Designing a minibinder for a bacterial ferredoxin subunit

The target was the ferredoxin subunit of a 3-phenylpropionate/trans-cinnamate dioxygenase from Sphingobacteriaceae. Its binding site combined largely hydrophobic helices near both ends of the chain with more polar loops bearing lysine and arginine.

Target sequence: MQKKTQTRLFHFLIFMHMKWHKIPSAALTSSAAIQLLRIDGKAFCLVNDHGEWYATSAKCPHAGANLGEGWCEQGQLVCPYHRHHFDLSIGKGAPGQYNAVRVYPLEWRDNELYIQLPQSLWQKCLSLLK

The starting design was a 75-residue minibinder that met this site with two helices and their connecting loop.

Starting sequence: SREIREMIRPKMLAAQRAANRLKAEKVRALMESGLGREAAEEQVDWAMELTEIQIRANLLAEYIELMEQERRANQ

Modelled complex:
């Protein structure tokens, strides 16, 4: 009984933890392959690799470089410091790196692009106990 | 009821304080290995995300089940 409720709440909180935000239209017309953006206090990289759009976390896990200063190579995001490579679809580091970047979901709604970013539900959870 | 909230709320606060301490330890370790604070915090927040959500789900499930039992007992 309790495990069933826990599982249902876990999935619900996961769903509510991720919130959709509209990518500003100006970002979609930029010629830059990688843009460092901030929405609702969350920094991320928006990537256009030859017409395919991706979104990743902002910092390289190896040395903390700004991934917005990197470049793309055939579906790979390349960090500017030590040339670590990350798959743009799943964020996995190249063999031998033993690291990853986070990839955020993107969704087209008509001609607008939306990104799903994490939000803190701590205050909401706490308010249910007031 | 008020009694059930007063039972669960301290557990949730204590669990979050413990998670915050663990995250701070992990951030410090990454910074000692050479990572900047913002990058370390980004990595630790991501690594701990599901754990924190599960802790909250467990305690909220306990709260909800106790509230439901109380409601039925008062029928």
């Amino acid at each position: 009984m309790q495990k069933k409720t826990q599982t249902r709440l876990f999935h619900f909180l996961i769903f509510m933890h991720m919130k959709w935000h509209k990518i500003p239209s100006a970002a979609l017309t930029s010629s830059a392959a990688i843009q460092l953006l901030r929405i609702d206090g969350k920094a991320f990289c928006l990537v256009n690799d030859h017409g395919e759009w991706y979104a990743t976390s902002a910092k390289c896990p190896h040395a903390g470089a700004n991934l917005g200063e990197g470049w793309c190579e055939q579906g790979q995001l390349v960090c500017p410091y030590h040339r670590h490579h990350f798959d743009l679809s799943i964020g996995k580091g190249a063999p031998g790196q033993y690291n990853a970047v986070r990839v955020y979901p993107l969704e087209w709604r008509d001609n607008e692009l939306y990104i799903q970013l994490p939000q803190s539900l701590w205050q909401k959870c706490l308010s249910l106990l007031k | 009821s008020r009694e059930i909230r007063e039972m669960i709320r301290p557990k949730m606060l204590a669990a979050q304080r413990a998670a915050n301490r663990l995250k701070a330890e992990k951030v410090r370790a990454l910074m000692e290995s050479g990572l900047g604070r913002e990058a370390a915090e980004e990595q630790v927040d991501w690594a701990m995300e599901l754990t924190e959500i599960q802790i909250r789900a467990n305690l909220l499930a306990e709260y909800i089940e106790l509230m439901e039992q109380e409601r039925r007992a008062n029928q």

All structures were modelled, and computation rather than experiment decided whether a mutation strengthened binding, weakened it or left it alone. Each mutant was built on the working design, meaning the best binder up to that point.

1. Q54N with E65D, both in the binder's second helix, gave a much poorer predicted binder. Gln54 had rested against target Phe10, while Glu65 had touched target Gln2 and hydrogen-bonded to Thr5. Each mutation kept the functional group but removed a carbon, so lost reach may have been the problem. The mutant could not be placed reliably on the target, and neither change could be singled out.

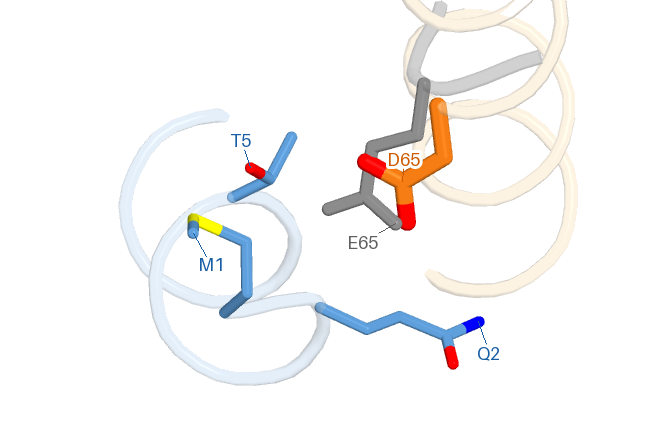
E65D overlaid on the earlier pose near target Met1, Gln2 and Thr5, with the old side chain gray, the new one orange and target residues blue. Only one of the repeated predictions is pictured each time, with dashes for its possible hydrogen bonds; the discussion ignores those that don't recur across predictions.

2. E62D, also in the second helix, was computed to be unfavorable. Both glutamate and aspartate only grazed target Gln2, so the local contacts did not explain the result. Elsewhere, binder Arg9 lost contact with target Leu129, and binder Leu60 with target Cys125.

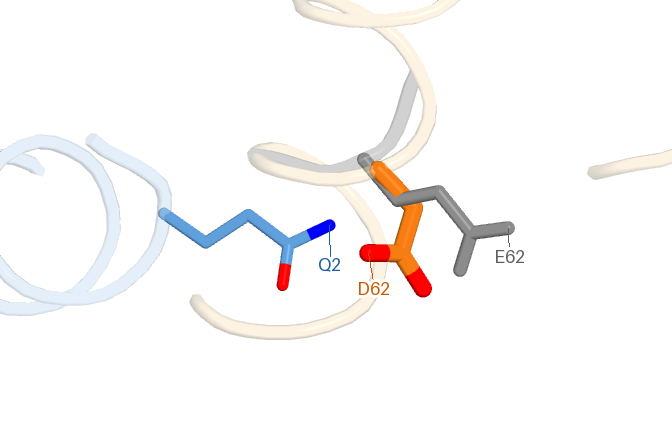
E62D beside target Gln2.

3. L13Y, in the first helix, left predicted binding about the same. Tyrosine lay against target Trp122 and Leu126 just as leucine had, suggesting that either side chain could cover this hydrophobic patch. A few contacts shifted elsewhere, and the working design kept its leucine.

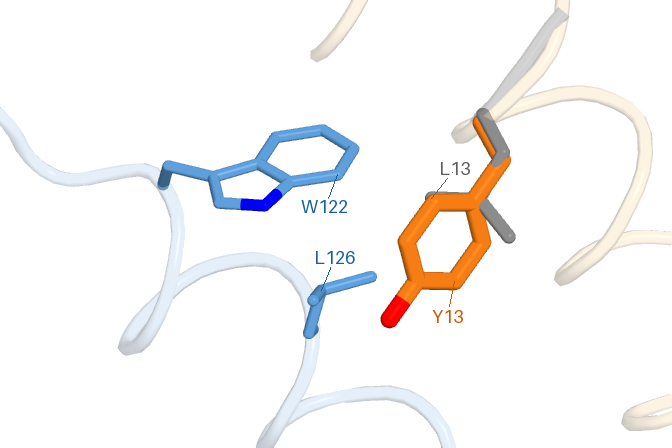
L13Y with target Trp122 and Leu126.

4. The loop mutation L35Y was computed to be roughly neutral. Leucine had touched target Ala63, whereas tyrosine leaned on target Pro61 and hydrogen-bonded to its backbone. Losses elsewhere, including the contact between binder Ala39 and target Lys59, may have offset the new bond. The mutation was not kept.

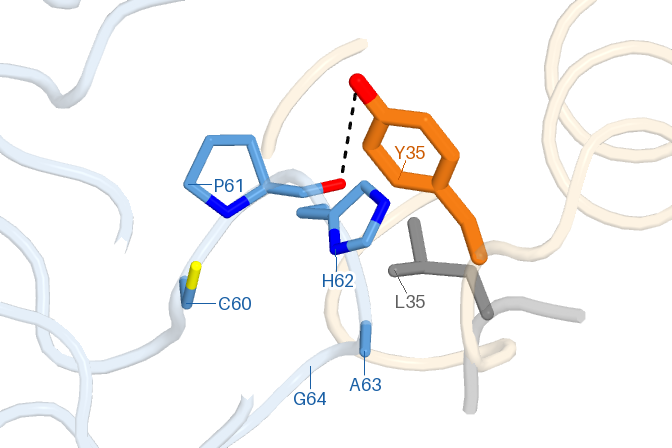
L35Y beside the target stretch from Cys60 to Gly64.

5. Combining R56K and L60R in the second helix was computed to be strongly unfavorable. Arg56 had lain against target Trp122 and Cys125, and Leu60 against target Cys125 and Leu128. No dependable model of the complex emerged. Putting a charge in leucine's nonpolar surroundings was a plausible cause, although the lysine could also have contributed.

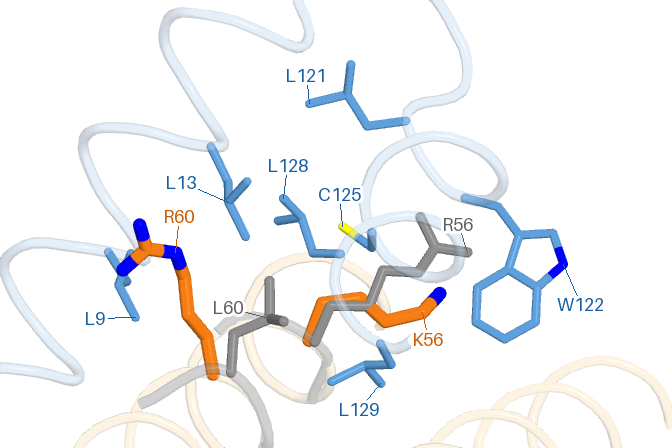
L60R and R56K overlaid on the earlier pose, near target Trp122, Cys125, Leu128 and Leu129.

6. The second-helix mutant carrying E49D and Y63L was a far poorer predicted binder. Glu49 had formed a hydrogen bond with target His17 and a salt bridge with target Arg102, while Tyr63 had covered target Leu129. Aspartate may have been too short to serve both partners, and leucine may have replaced the ring poorly, but the mutant's placement was too uncertain to tell.

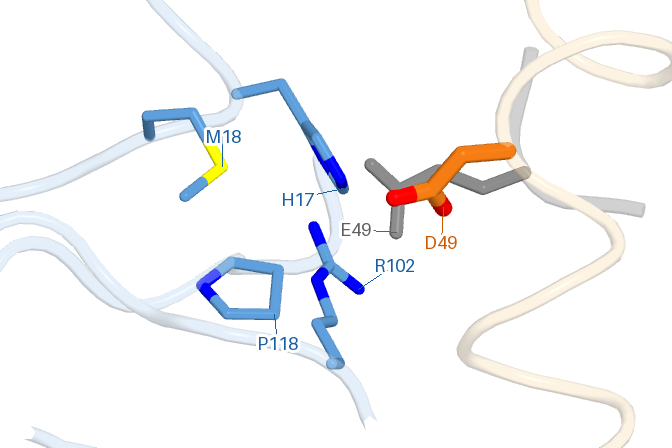
E49D superimposed on the earlier pose, with target His17, Met18, Arg102 and Pro118.

7. W46E and A61L, again in the second helix, were together computed to be highly unfavorable. Trp46 had spread across target Ala100, Val101 and Arg102, and the small Ala61 had sat against target Thr5 and Gln6. Losing the broad ring or crowding the alanine's space could each have hurt. With no trustworthy bound structure, both remained guesses.

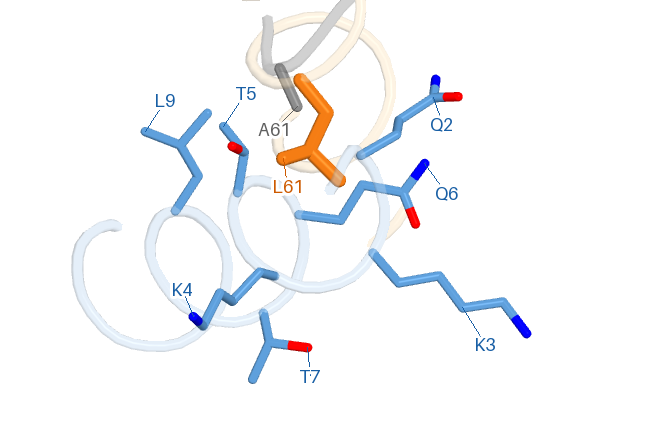
A61L overlaid on the earlier pose, near target Gln2, Thr5, Gln6 and Leu9.

8. A much poorer predicted binder came from E42Y with Y63F. Early in the second helix, Glu42 had hydrogen-bonded to the backbone of target Ala58 and Lys59, an arrangement that a bulky tyrosine might not fit. Y63F removed only a hydroxyl from the ring beside target Leu129. The mutant found no convincing position on the target, and the two effects could not be separated.

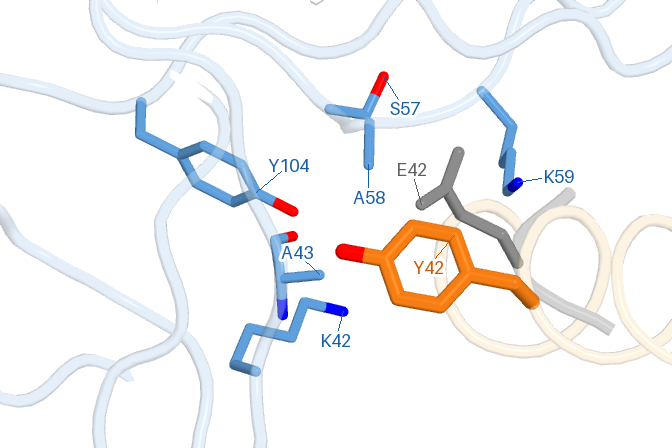
E42Y superimposed on the earlier pose, near target Ser57, Ala58, Lys59 and Tyr104.

9. E42D paired with E65Y made little difference to predicted binding. The shorter Asp42 gave up the backbone hydrogen bonds and merely brushed target Lys42, while Tyr65 kept the contact with target Gln2 but not the bond to Thr5. Binder Glu38 also lost its salt bridge to target Lys59, and binder Leu60 reached target Leu129. The contacts did not show why these losses were tolerated. Neither mutation was retained.

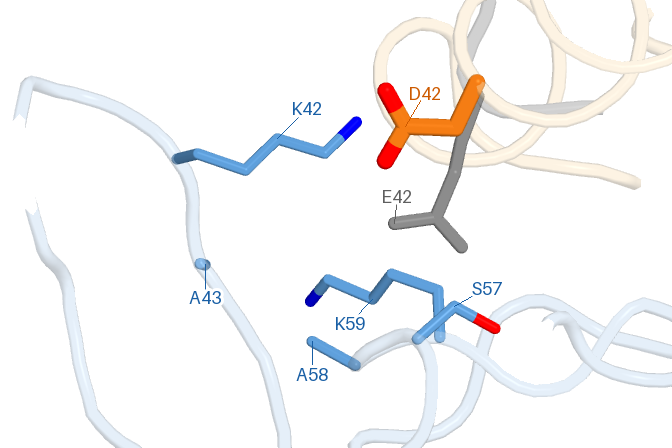
E42D with target Lys42, Ser57, Ala58 and Lys59.

10. Q16W, in the first helix, was computed to be strongly favorable. Glutamine had contacted only target Trp122, whereas tryptophan also reached Gln123 and Leu126. Around it, binder Ala15 and Glu52 picked up target Trp122, and binder Met12 picked up target Leu126, although a few other contacts lapsed. The large indole ring probably buried more of this hydrophobic target helix. This mutant became the working design.

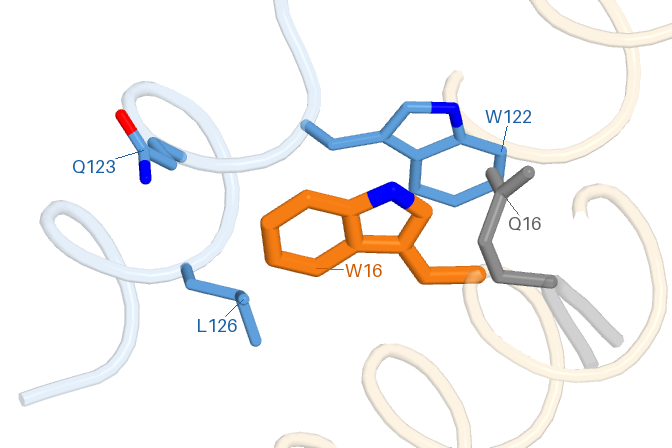
Q16W with target Trp122, Gln123 and Leu126.

11. Adding E52I and I53L to the second helix of the new working design produced a far poorer predicted binder. Glu52 had touched target Trp122, and Ile53 had nestled among target Phe10, Leu13, Ile14 and His17. Leucine has the size of isoleucine but branches differently, which may have spoiled a close fit. The bound arrangement was uncertain, however, and E52I could equally have been responsible.

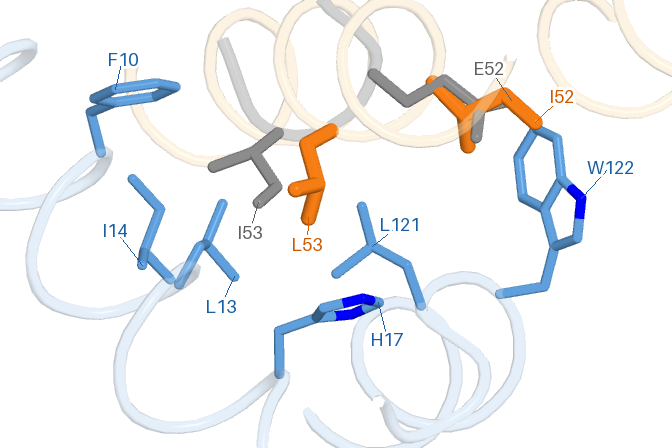
I53L and E52I near target Phe10, Leu13, Ile14, His17 and Trp122.

12. A15M and L60I, one in each helix, were computed to be very unfavorable. Ala15 had touched target Trp122, but the longer methionine found no lasting partner. Ile60 engaged target Leu9 and Leu13, which leucine had only skimmed. Meanwhile, binder Arg5 let go of target Lys130 and binder Ile8 of target Leu129, suggesting that the first helix sat less well against the target's tail.

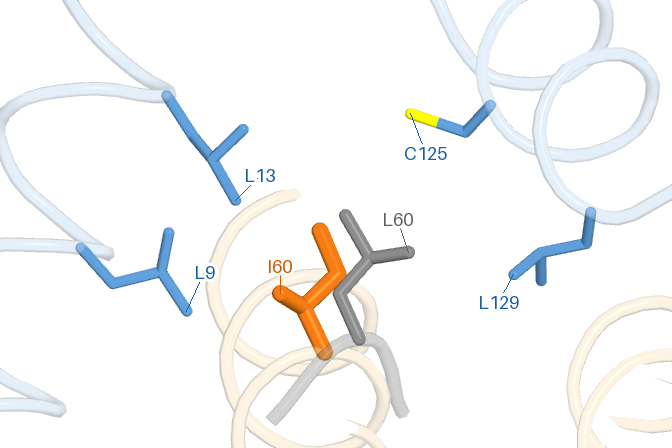
L60I among target Leu9, Leu13, Cys125 and Leu129.

13. With R9K and E42V, the design was a much poorer predicted binder. In the first helix, Arg9 had leaned on target Leu129, whereas lysine made only glancing contacts. Valine's side chain could not reproduce the hydrogen bonds from Glu42 to the target backbone, and it made no consistent contact. Since the mutant containing E42D had lost those bonds without clear cost, their loss alone was an incomplete explanation.

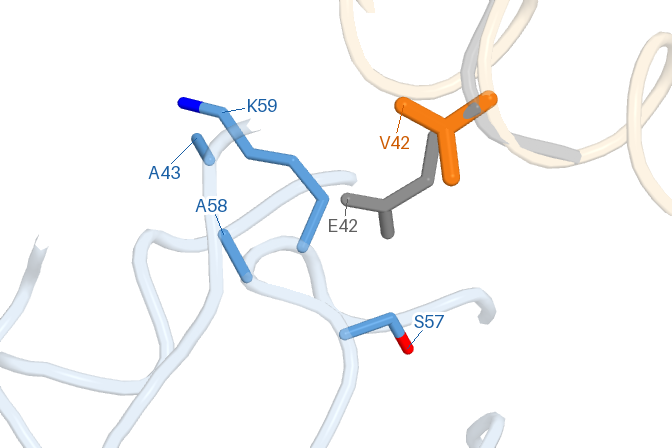
E42V with target Ala43, Ser57, Ala58 and Lys59.

14. E49K together with L60M was computed to be strongly unfavorable. Lys49 lost the glutamate's links to target His17 and Arg102, and its positive charge may have been repelled by the arginine. Binder contacts with target Lys59 and Ala63 also disappeared. Met60 fitted against target Leu9, Cys125, Leu128 and Leu129, but fuller packing there did not rescue the pair.

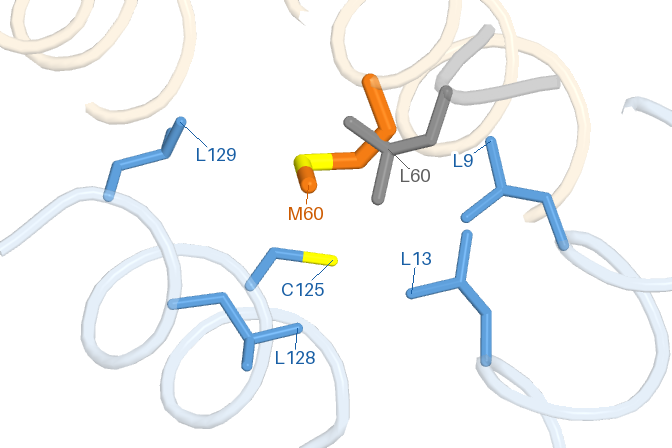
L60M among target Leu9, Leu13, Cys125, Leu128 and Leu129.

15. Q43R and W46R in the second helix made a far poorer predicted binder. Gln43 had hydrogen-bonded to the backbone of target Pro61, and Trp46 had covered target Ala100 through Arg102. Neither arginine held on to the target, and neighboring contacts with target Lys59 and Ala63 were lost. Added positive charge probably suited these lysine- and arginine-bearing loops poorly.

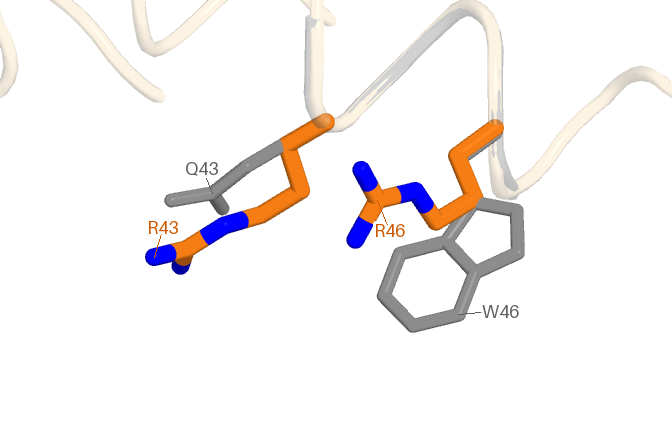
W46R and Q43R with the earlier binder laid onto the new pose, and no target residue near enough to draw.

16. E41Q with R56Q, both in the second helix, gave a better predicted binder. Position 41 had no regular target partner before or after, and Gln56 touched target Leu121, Trp122 and Cys125 just as arginine had. Binder Arg9 regained contact with target Leu126. A neutral side chain may have been easier to bury against this hydrophobic patch, but the contacts did not establish which mutation helped. Both were carried forward.

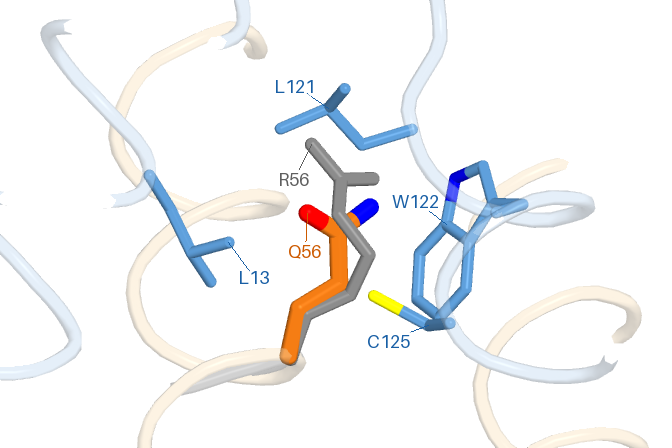
R56Q with target Leu13, Leu121, Trp122 and Cys125.

The best design overall carried Q16W, E41Q and R56Q. It was a far better predicted binder than the starting design, and its interface was modelled with confidence.

Final sequence: SREIREMIRPKMLAAWRAANRLKAEKVRALMESGLGREAAQEQVDWAMELTEIQIQANLLAEYIELMEQERRANQ

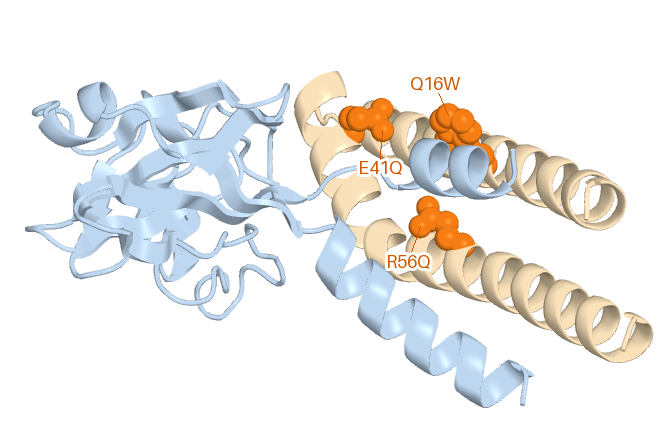
The final complex, with the target pale blue, the binder pale orange and the side chains changed by Q16W, E41Q and R56Q as orange spheres.

The predictions favored broad coverage of the target helix around Trp122 and Leu126. Tryptophan at binder position 16 was the clearest gain, alongside Met12 and either leucine or tyrosine at 13. In the binder's second helix, the favored design used a branched hydrophobic Ile53 against the target's N-terminal helix, an aromatic Trp46 and acidic Glu49 near target Arg102, a hydrogen-bonding Gln43 and a neutral Gln56. It kept small alanines at 15 and 61, and only an acidic replacement was tolerated at 42. Most of these preferences came from paired mutations, so they were less certain than the one at 16.

The predictions argued against positive charge at binder positions 43, 46, 49 and 60, and against assuming that a shorter or differently branched relative was a safe substitute. They favored adding hydrophobic coverage around target Trp122 while preserving the fit along the rest of the site.